Replacements in a nanobody against a Hyphomicrobiales toxin

The site on this Hyphomicrobiales toxin posed a mixed chemical problem. An N-terminal strand offered backbone hydrogen bonds among alternating hydrophobic and charged side chains, while a neighbouring helix presented isoleucines flanked by acidic residues.

Target sequence: MDIRWSDEKNDLLKLKFGFGFERIIIALSDGKLLSDRHHVNEERYPHQRQLIIEIEAYAFVVPYVETEDGIFLKTFFPSRKATRDYLKGEAP

Starting nanobody (VHH): DVQLVESGGGLVQAGGSLGLSCAASGTIAEDSILGWYRQAPGKQREMVATSIIGRPINYADSAKGRFTISRDNAKNTVYLQMNSLKPEDTAVYYCNYIPYIGSNYVRDYWGQGTQVTVSS

In silico complex, binder last:
């Protein structure tokens, strides 16, 4: 499976967060995928999906699209809601 | 194109040990991600151990203290030493290799897997 992204977007993300999509690949490999979900309205947005990834105890949303030979990562952003829903809402 | 072949699986009693090997058909890139994953019947594939240059080795909680990932670059081989095996470790074990193909492009390679069965 091929995983691709835009160099230009990656440079902008590195400027904003201090890391780029390379860190997403590491998190996937480390078993830090919390969810792989599609838009609530699949009929209206059938091609939009989101990875929910844990990085250093915080949740990031990674919008992506499927391609013929893999996926294309569009961007990522931290999510307070996803952190609460997937990481902080769970008690032993 | 890279091929990965796992070996070393088999049947072992609880408390026993197995060493798994993953032979790559070519040179393993130094800056690549290497990993071992497993999939038990009816469950999703889960990470067991990952090795990434410049970072501490990461183990799943279920593997910490019992399993050790290592590599031999001269032989293009990745290893998983499994000690103190439990019936819950029963699964097909997969080798995973993720090299950069370009600055914005990785390819995710998987082996065909080797069966590990731990009897009580």
């Amino acid at each position: 499976m091929d995983i691709r992204w835009s160099d230009e977007k990656n440079d902008l993300l590195k400027l904003k967060f201090g890391f780029g999509f390379e860190r997403i690949i590491i998190a996937l490999s480390d078993g830090k995928l919390l969810s792989d979900r599609h838009h609530v309205n699949e009929e209206r947005y059938p091609h939009q999906r989101q990875l929910i990834i844990e990085i250093e105890a915080y949740a990031f949303v990674v919008p992506y699209v499927e391609t013929e030979d893999g996926i294309f990562l569009k961007t990522f952003f931290p999510s307070r809601k996803a952190t609460r829903d997937y990481l902080k809402g769970e008690a032993p | 194109d890279v091929q990965l072949v796992e070996s070393g699986g088999g049947l072992v009693q609880a408390g026993g040990s197995l060493g798994l090997s993953c032979a790559a058909s070519g040179t393993i890139a130094e800056d690549s991600i290497l990993g071992w994953y497993r999939q038990a019947p009816g469950k999703q594939r889960e990470m067991v151990a990952t090795s990434i240059i410049g970072r501490p080795i990461n183990y799943a909680d279920s593997a910490k203290g019992r399993f050790t990932i290592s590599r031999d670059n001269a032989k293009n081989t990745v290893y998983l030493q499994m000690n103190s095996l439990k019936p819950e470790d029963t699964a097909v074990y997969y080798c995973n290799y993720i090299p950069y193909i370009g600055s914005n492009y990785v390819r995710d390679y998987w082996g065909q897997g080797t069966q590990v069965t731990v009897s009580s």

Numbering ran sequentially along each chain, without an antibody scheme. The binder's CDR3 paired with the backbone of target M1, I3 and W5, while CDR1, CDR2 and framework residues covered the helix around target I26, S29 and D30. All structures and outcomes here were computed, so they remain plausible predictions that no experiment has checked.

1. The first mutant combined N104→Y and Y105→F in CDR3. Binder N104 had hydrogen-bonded to the backbone of target W5 and touched D7, while Y105 had hydrogen-bonded to target D2 and R4. The pair greatly underperformed the starting design in silico. No reliable pose emerged; lost polar contacts were a possible cause, but neither replacement could be singled out.

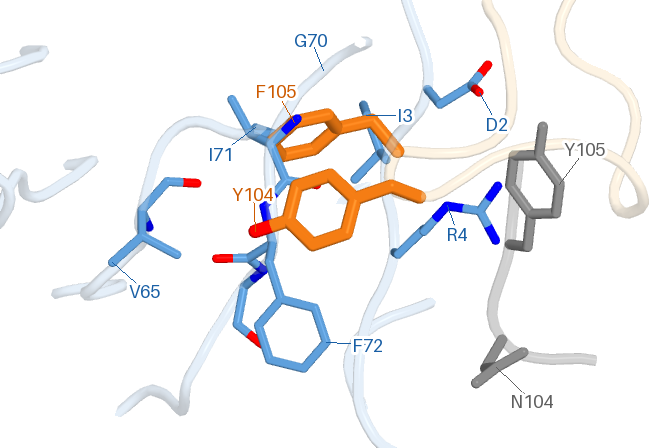
N104→Y and Y105→F overlaid on the earlier pose near target D2, I3 and R4, with old side chains gray, new ones orange and target residues blue. Dashes in these pictures mark polar contacts in a single prediction; the text follows the consensus of the predictions, so the two can differ.

2. V106→Y changed a CDR3 valine that paired with the backbone of target I3 and rested against I3 and I25. This mutant was expected to be a far weaker binder than the start. It could not be placed with confidence, perhaps because the ring was too large for the space between the isoleucines.

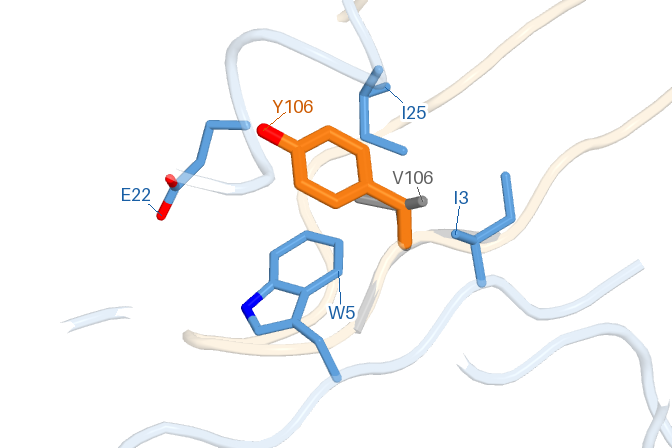
V106→Y with target I3, W5, E22 and I25.

3. N104→G removed the side chain that lay against target W5 and D7. In silico, it underperformed the start by a wide margin. Its binding mode was unresolved; glycine plausibly gave up packing and loosened the paired stretch of CDR3.

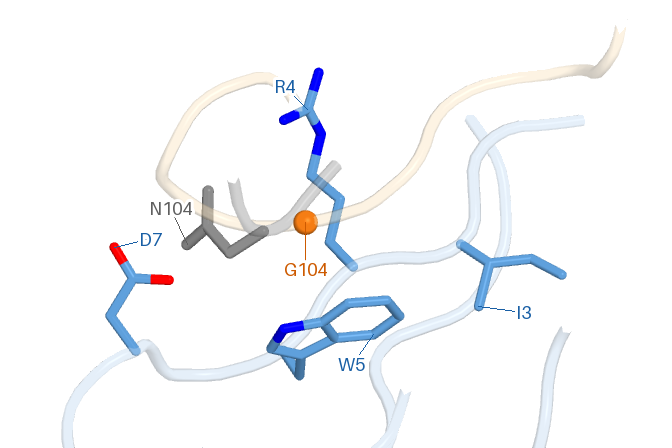
N104→G beside target R4, W5 and D7.

4. Y100→D put a carboxylate in place of the CDR3 ring touching target W5 and E22. A much weaker binder than the start was predicted, with no dependable pose. Aspartate probably sacrificed aromatic packing while bringing negative charge toward target E22.

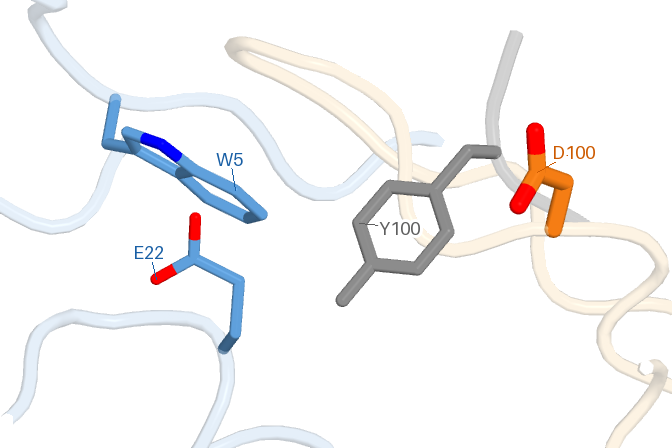
Y100→D with target W5 and E22.

5. N104→R exchanged the small amide next to target W5 and D7 for a long cation. The mutant heavily underperformed the start in silico. Its placement was uncertain, so nothing showed a salt bridge to target D7; repulsion from target R4 was one possible obstacle.

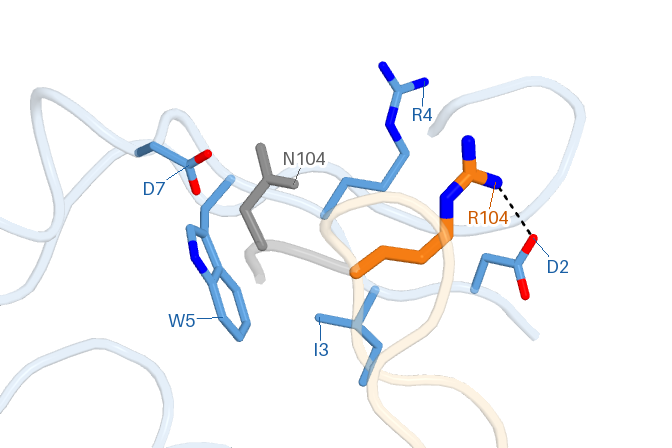
N104→R near target R4, W5 and D7.

6. N104→W introduced an indole at the same contact with target W5 and D7. It was expected to bind far more weakly than the start, which remained the best design so far. No trustworthy contacts could be read, though excess bulk was a reasonable suspicion.

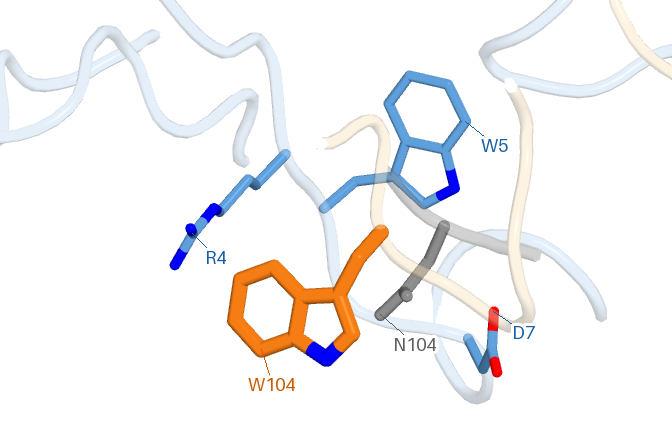
N104→W alongside target R4, W5 and D7.

7. Y100→F removed the hydroxyl from the ring resting on target W5 and E22. This mutant outperformed the start in silico and became the best design so far. F100 touched target E22 and I25, and binder S103 gained a backbone hydrogen bond to target W5, although binder Y105 lost its bond to target R4. The less polar ring probably sat more comfortably against the helix's isoleucine.

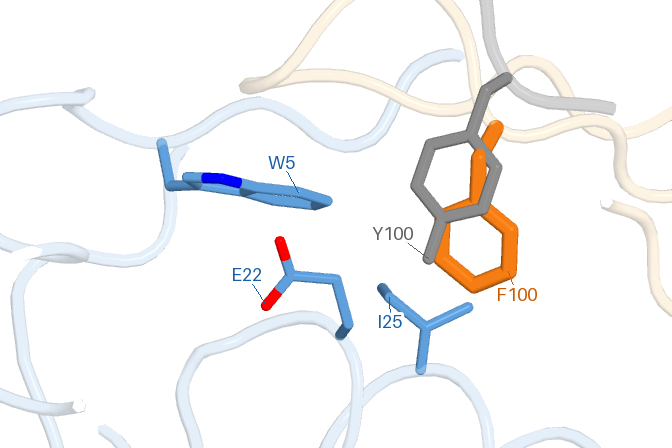
Y100→F with target W5, E22 and I25.

8. T50→Q lengthened a CDR2 residue that touched target S29 and hydrogen-bonded to D30. Predicted binding was much weaker than for the best design so far. Q50 hydrogen-bonded to the side chain and backbone of target S29 but merely touched D30. The short hydroxyl's bond to that carboxylate may have been worth more than the new ones.

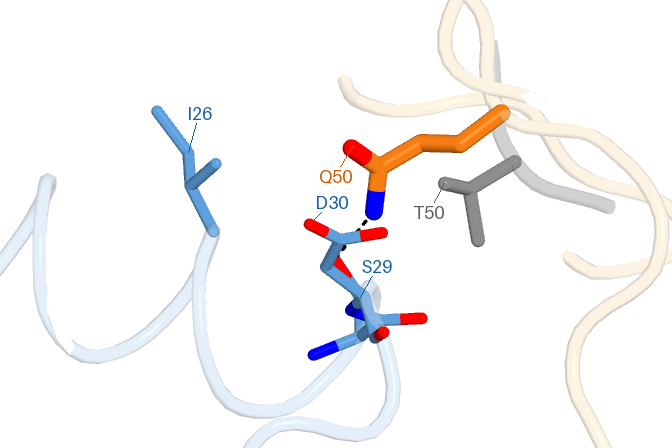
T50→Q against target I26, S29 and D30.

9. N104→I placed a β-branched hydrocarbon where asparagine met target W5 and D7. It markedly underperformed the best design so far in silico and yielded no credible pose. Branching so close to the backbone may have disturbed pairing with target W5.

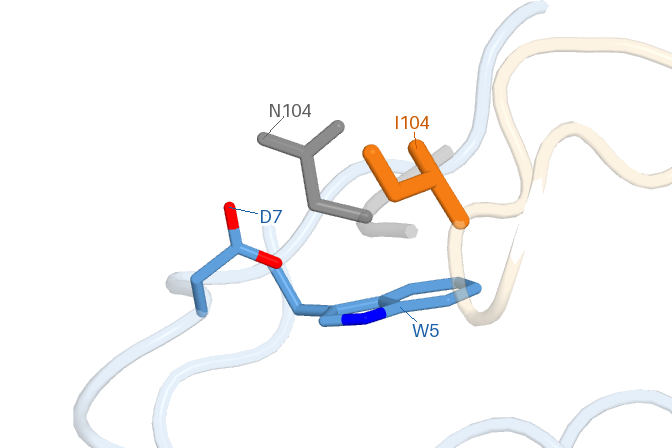
N104→I overlaid on the earlier pose beside target W5 and D7.

10. F100→Y restored the hydroxyl on the ring touching target E22 and I25, while Y105→D replaced the ring lying on target D2 and R4. The result was expected to be a far weaker binder than the best design so far, and its pose was unresolved. Because it differed from the start only at position 105, aspartate was the likelier cause, perhaps through lost packing and repulsion from target D2.

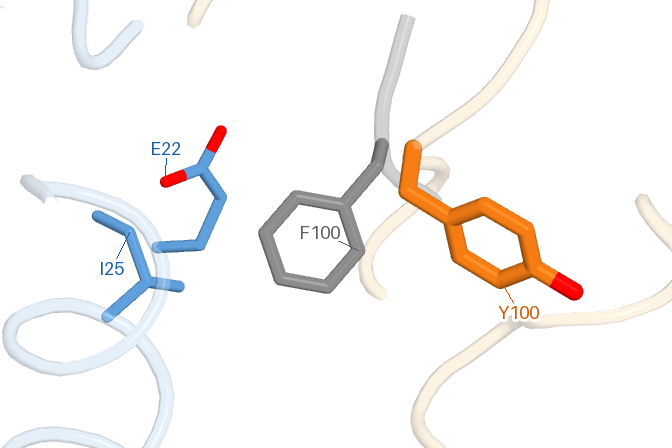
F100→Y overlaid on the earlier pose near target E22 and I25.

11. I52→M in CDR2 was paired with G102→S in CDR3. I52 had leaned on target I26, whereas G102 had no persistent target contact. Together they outperformed the best design so far in silico, and both were carried forward. M52 still touched target I26, S102 found no regular partner, and binder N104 gained a hydrogen bond to target D7. Binder R107 was also no longer close to the like-charged target R4. More adaptable packing or a steadier loop could have helped, but the two effects were not separable.

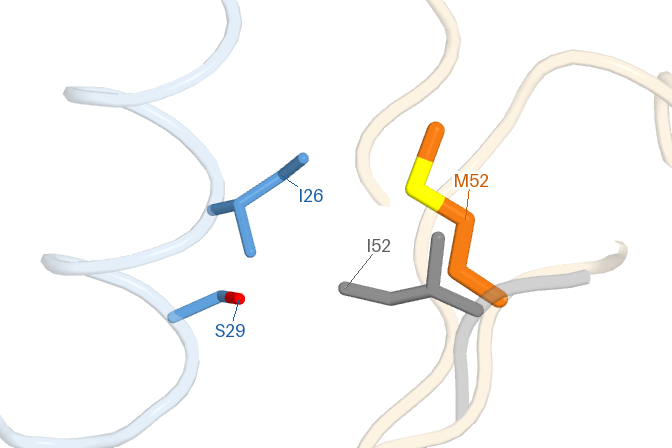
I52→M with target I26 and S29.

12. N104→I and Y105→S replaced the amide hydrogen-bonded to target W5 and D7 and the phenol that bonded to target D2 and covered R4. In silico, this mutant severely underperformed the best design so far, leaving no reliable pose. Isoleucine alone had already done similar damage, so the serine's share was unknown.

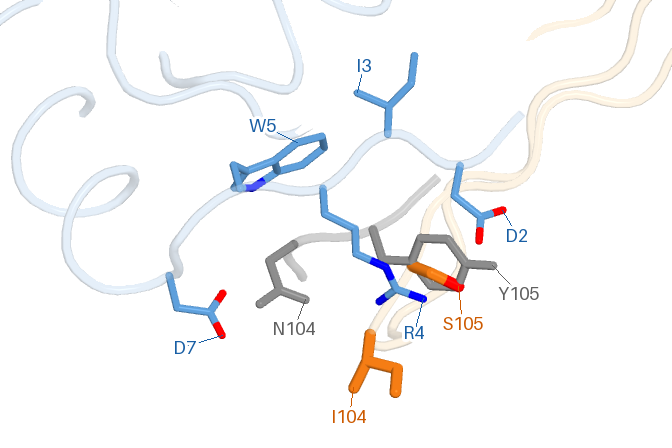
N104→I and Y105→S overlaid on the earlier pose near target D2, R4, W5 and D7.

13. N58→R added positive charge at a CDR2 position that hydrogen-bonded to target D30. The mutant was expected to bind about as well as the best design so far and was not kept. R58 formed a salt bridge with target D30 but also approached target K32, so attraction and repulsion may have cancelled.

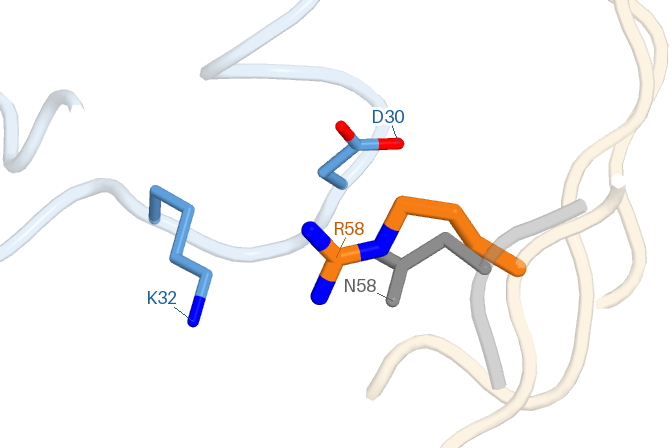
N58→R with target D30 and K32.

14. N104→W was tried again, now alongside binder M52, F100 and S102, removing the amide bonded to target W5 and D7. Much weaker binding was predicted than for the best design so far. The complex again lacked a well-defined arrangement, suggesting that the intervening replacements had made no room for an indole.

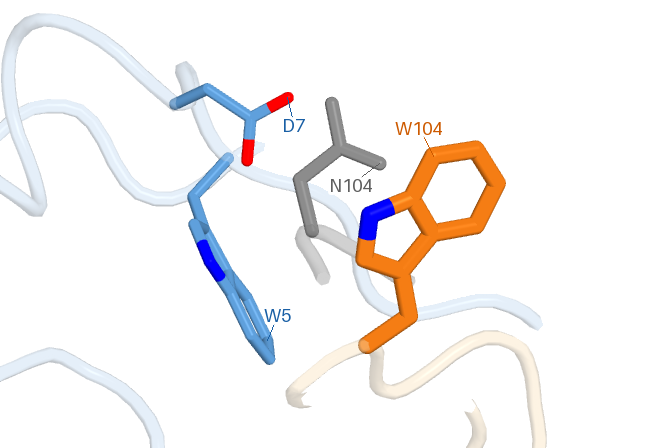
N104→W overlaid on the earlier pose by target W5 and D7.

15. N104→D made the residue bonded to target W5 and D7 acidic, and V106→I enlarged the one touching target I3 and I25. The combination greatly underperformed the best design so far in silico and could not be positioned reliably. Repulsion from target D7, crowding at position 106 or both might have been responsible.

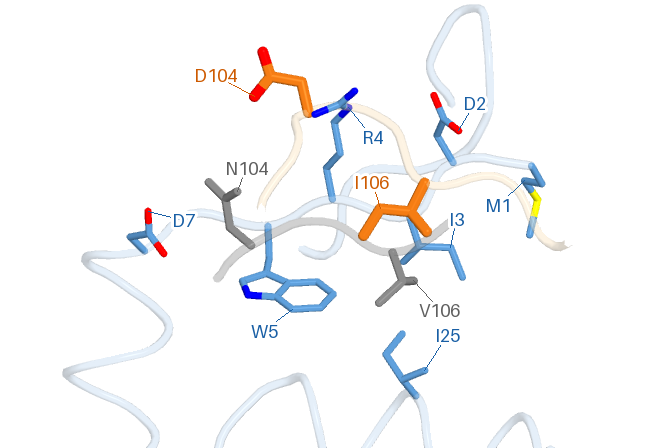
N104→D and V106→I overlaid on the earlier pose near target I3, W5, D7 and I25.

16. V106→L added a carbon and moved the branch point of the side chain against target I3 and I25. It was expected to be a much weaker binder than the best design so far. L106 kept the backbone pairing and both contacts and also reached target W5, but binder Y37 stopped packing against target S29. The longer residue may have shifted the nanobody, although the contacts hardly explained so large a loss.

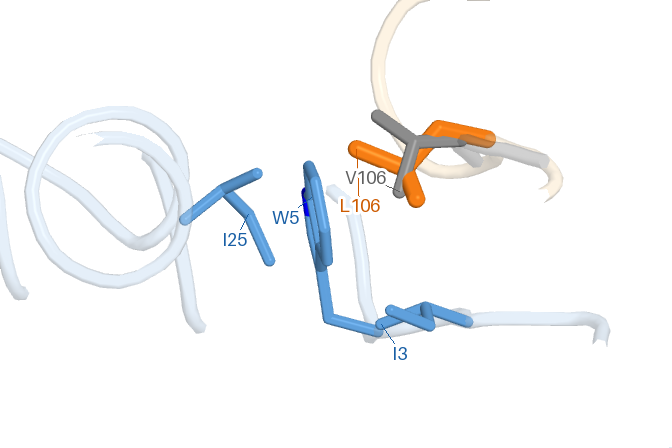
V106→L among target I3, W5 and I25.

17. D108→V replaced a CDR3 aspartate that touched target M1 and paired with its backbone. The mutant outperformed the best design so far in silico and took its place. V108 kept the pairing and lay against target I3, while binder I98 gained contact with target I25. The added hydrophobic packing apparently outweighed several costs: binder N104 lost side-chain hydrogen bonds to target W5 and D7, binder Y105 lost its bond to target D2, and binder R107 again approached target R4.

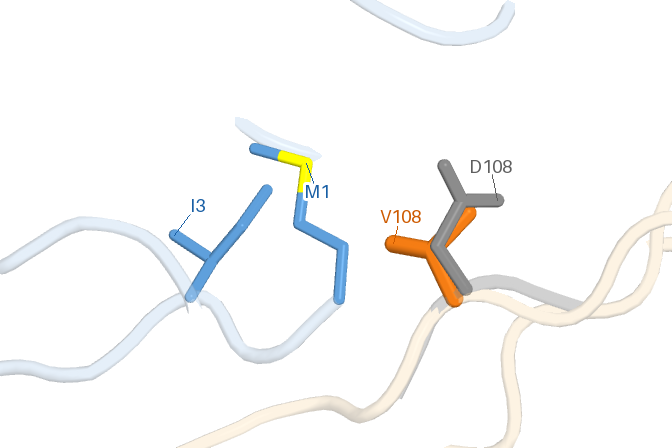
D108→V with target M1 and I3.

18. N104→L substituted a hydrocarbon of similar shape for the asparagine, which by then only paired through its backbone with target W5 and touched W5 and D7. In silico it roughly matched the best design so far, and it was not adopted. L104 retained the pairing and the target D7 contact. Binder Y105 gained contact with target D2, while binder S103 lost its hydrogen bond to target D7. Shape may have mattered more than the amide, though leucine was tested only alongside V108.

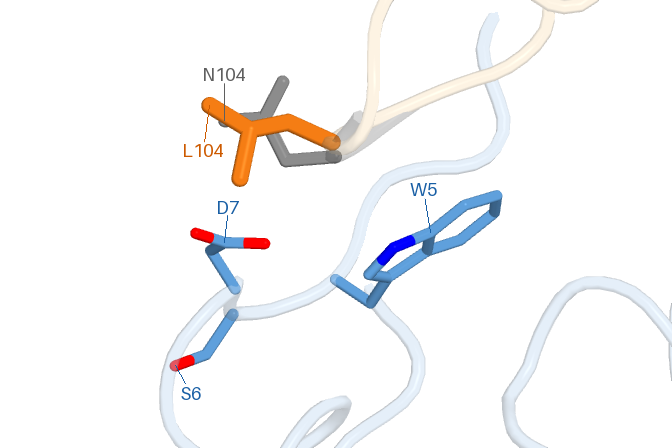
N104→L near target W5, S6 and D7.

The best design overall was mutant 17, carrying I52→M, Y100→F, G102→S and D108→V. It was expected to be a far stronger binder than the start, and its interface was modelled with confidence.

Final sequence: DVQLVESGGGLVQAGGSLGLSCAASGTIAEDSILGWYRQAPGKQREMVATSMIGRPINYADSAKGRFTISRDNAKNTVYLQMNSLKPEDTAVYYCNYIPFISSNYVRVYWGQGTQVTVSS

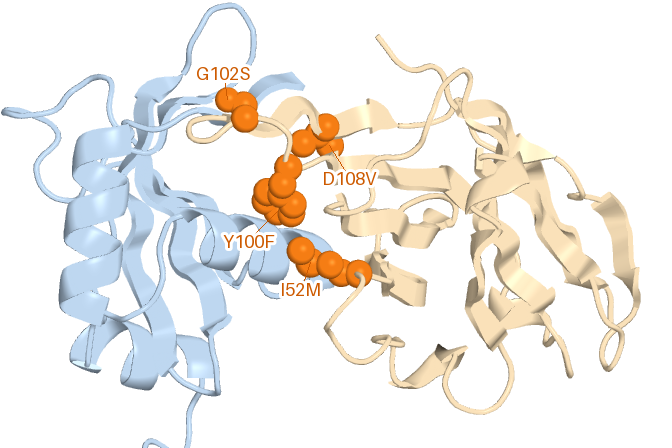
The final complex, with the target pale blue, the binder pale orange and side chains that differ from the start as orange spheres.

For this target, the predictions favored a binder whose positions 104, 106 and 108 paired with the backbone of target W5, I3 and M1. Position 106 preferred valine to larger residues, and valine at 108 and phenylalanine at 100 extended the packing over target I3 and I25. Position 104 accepted asparagine or, in the final background, leucine, whereas glycine, arginine, tryptophan and isoleucine fared poorly in earlier ones. Tyrosine was the safest choice at 105, although every change there came with a second replacement.

Along the helix, the favored design set binder I33 and M52 against target I26, binder Y37 against target S29, and the short donors T50 and N58 against target D30. The predictions argued against glutamine at 50 and aspartate at 100 or 105, near the target's own acids, and showed no gain from arginine at 58 beside target K32.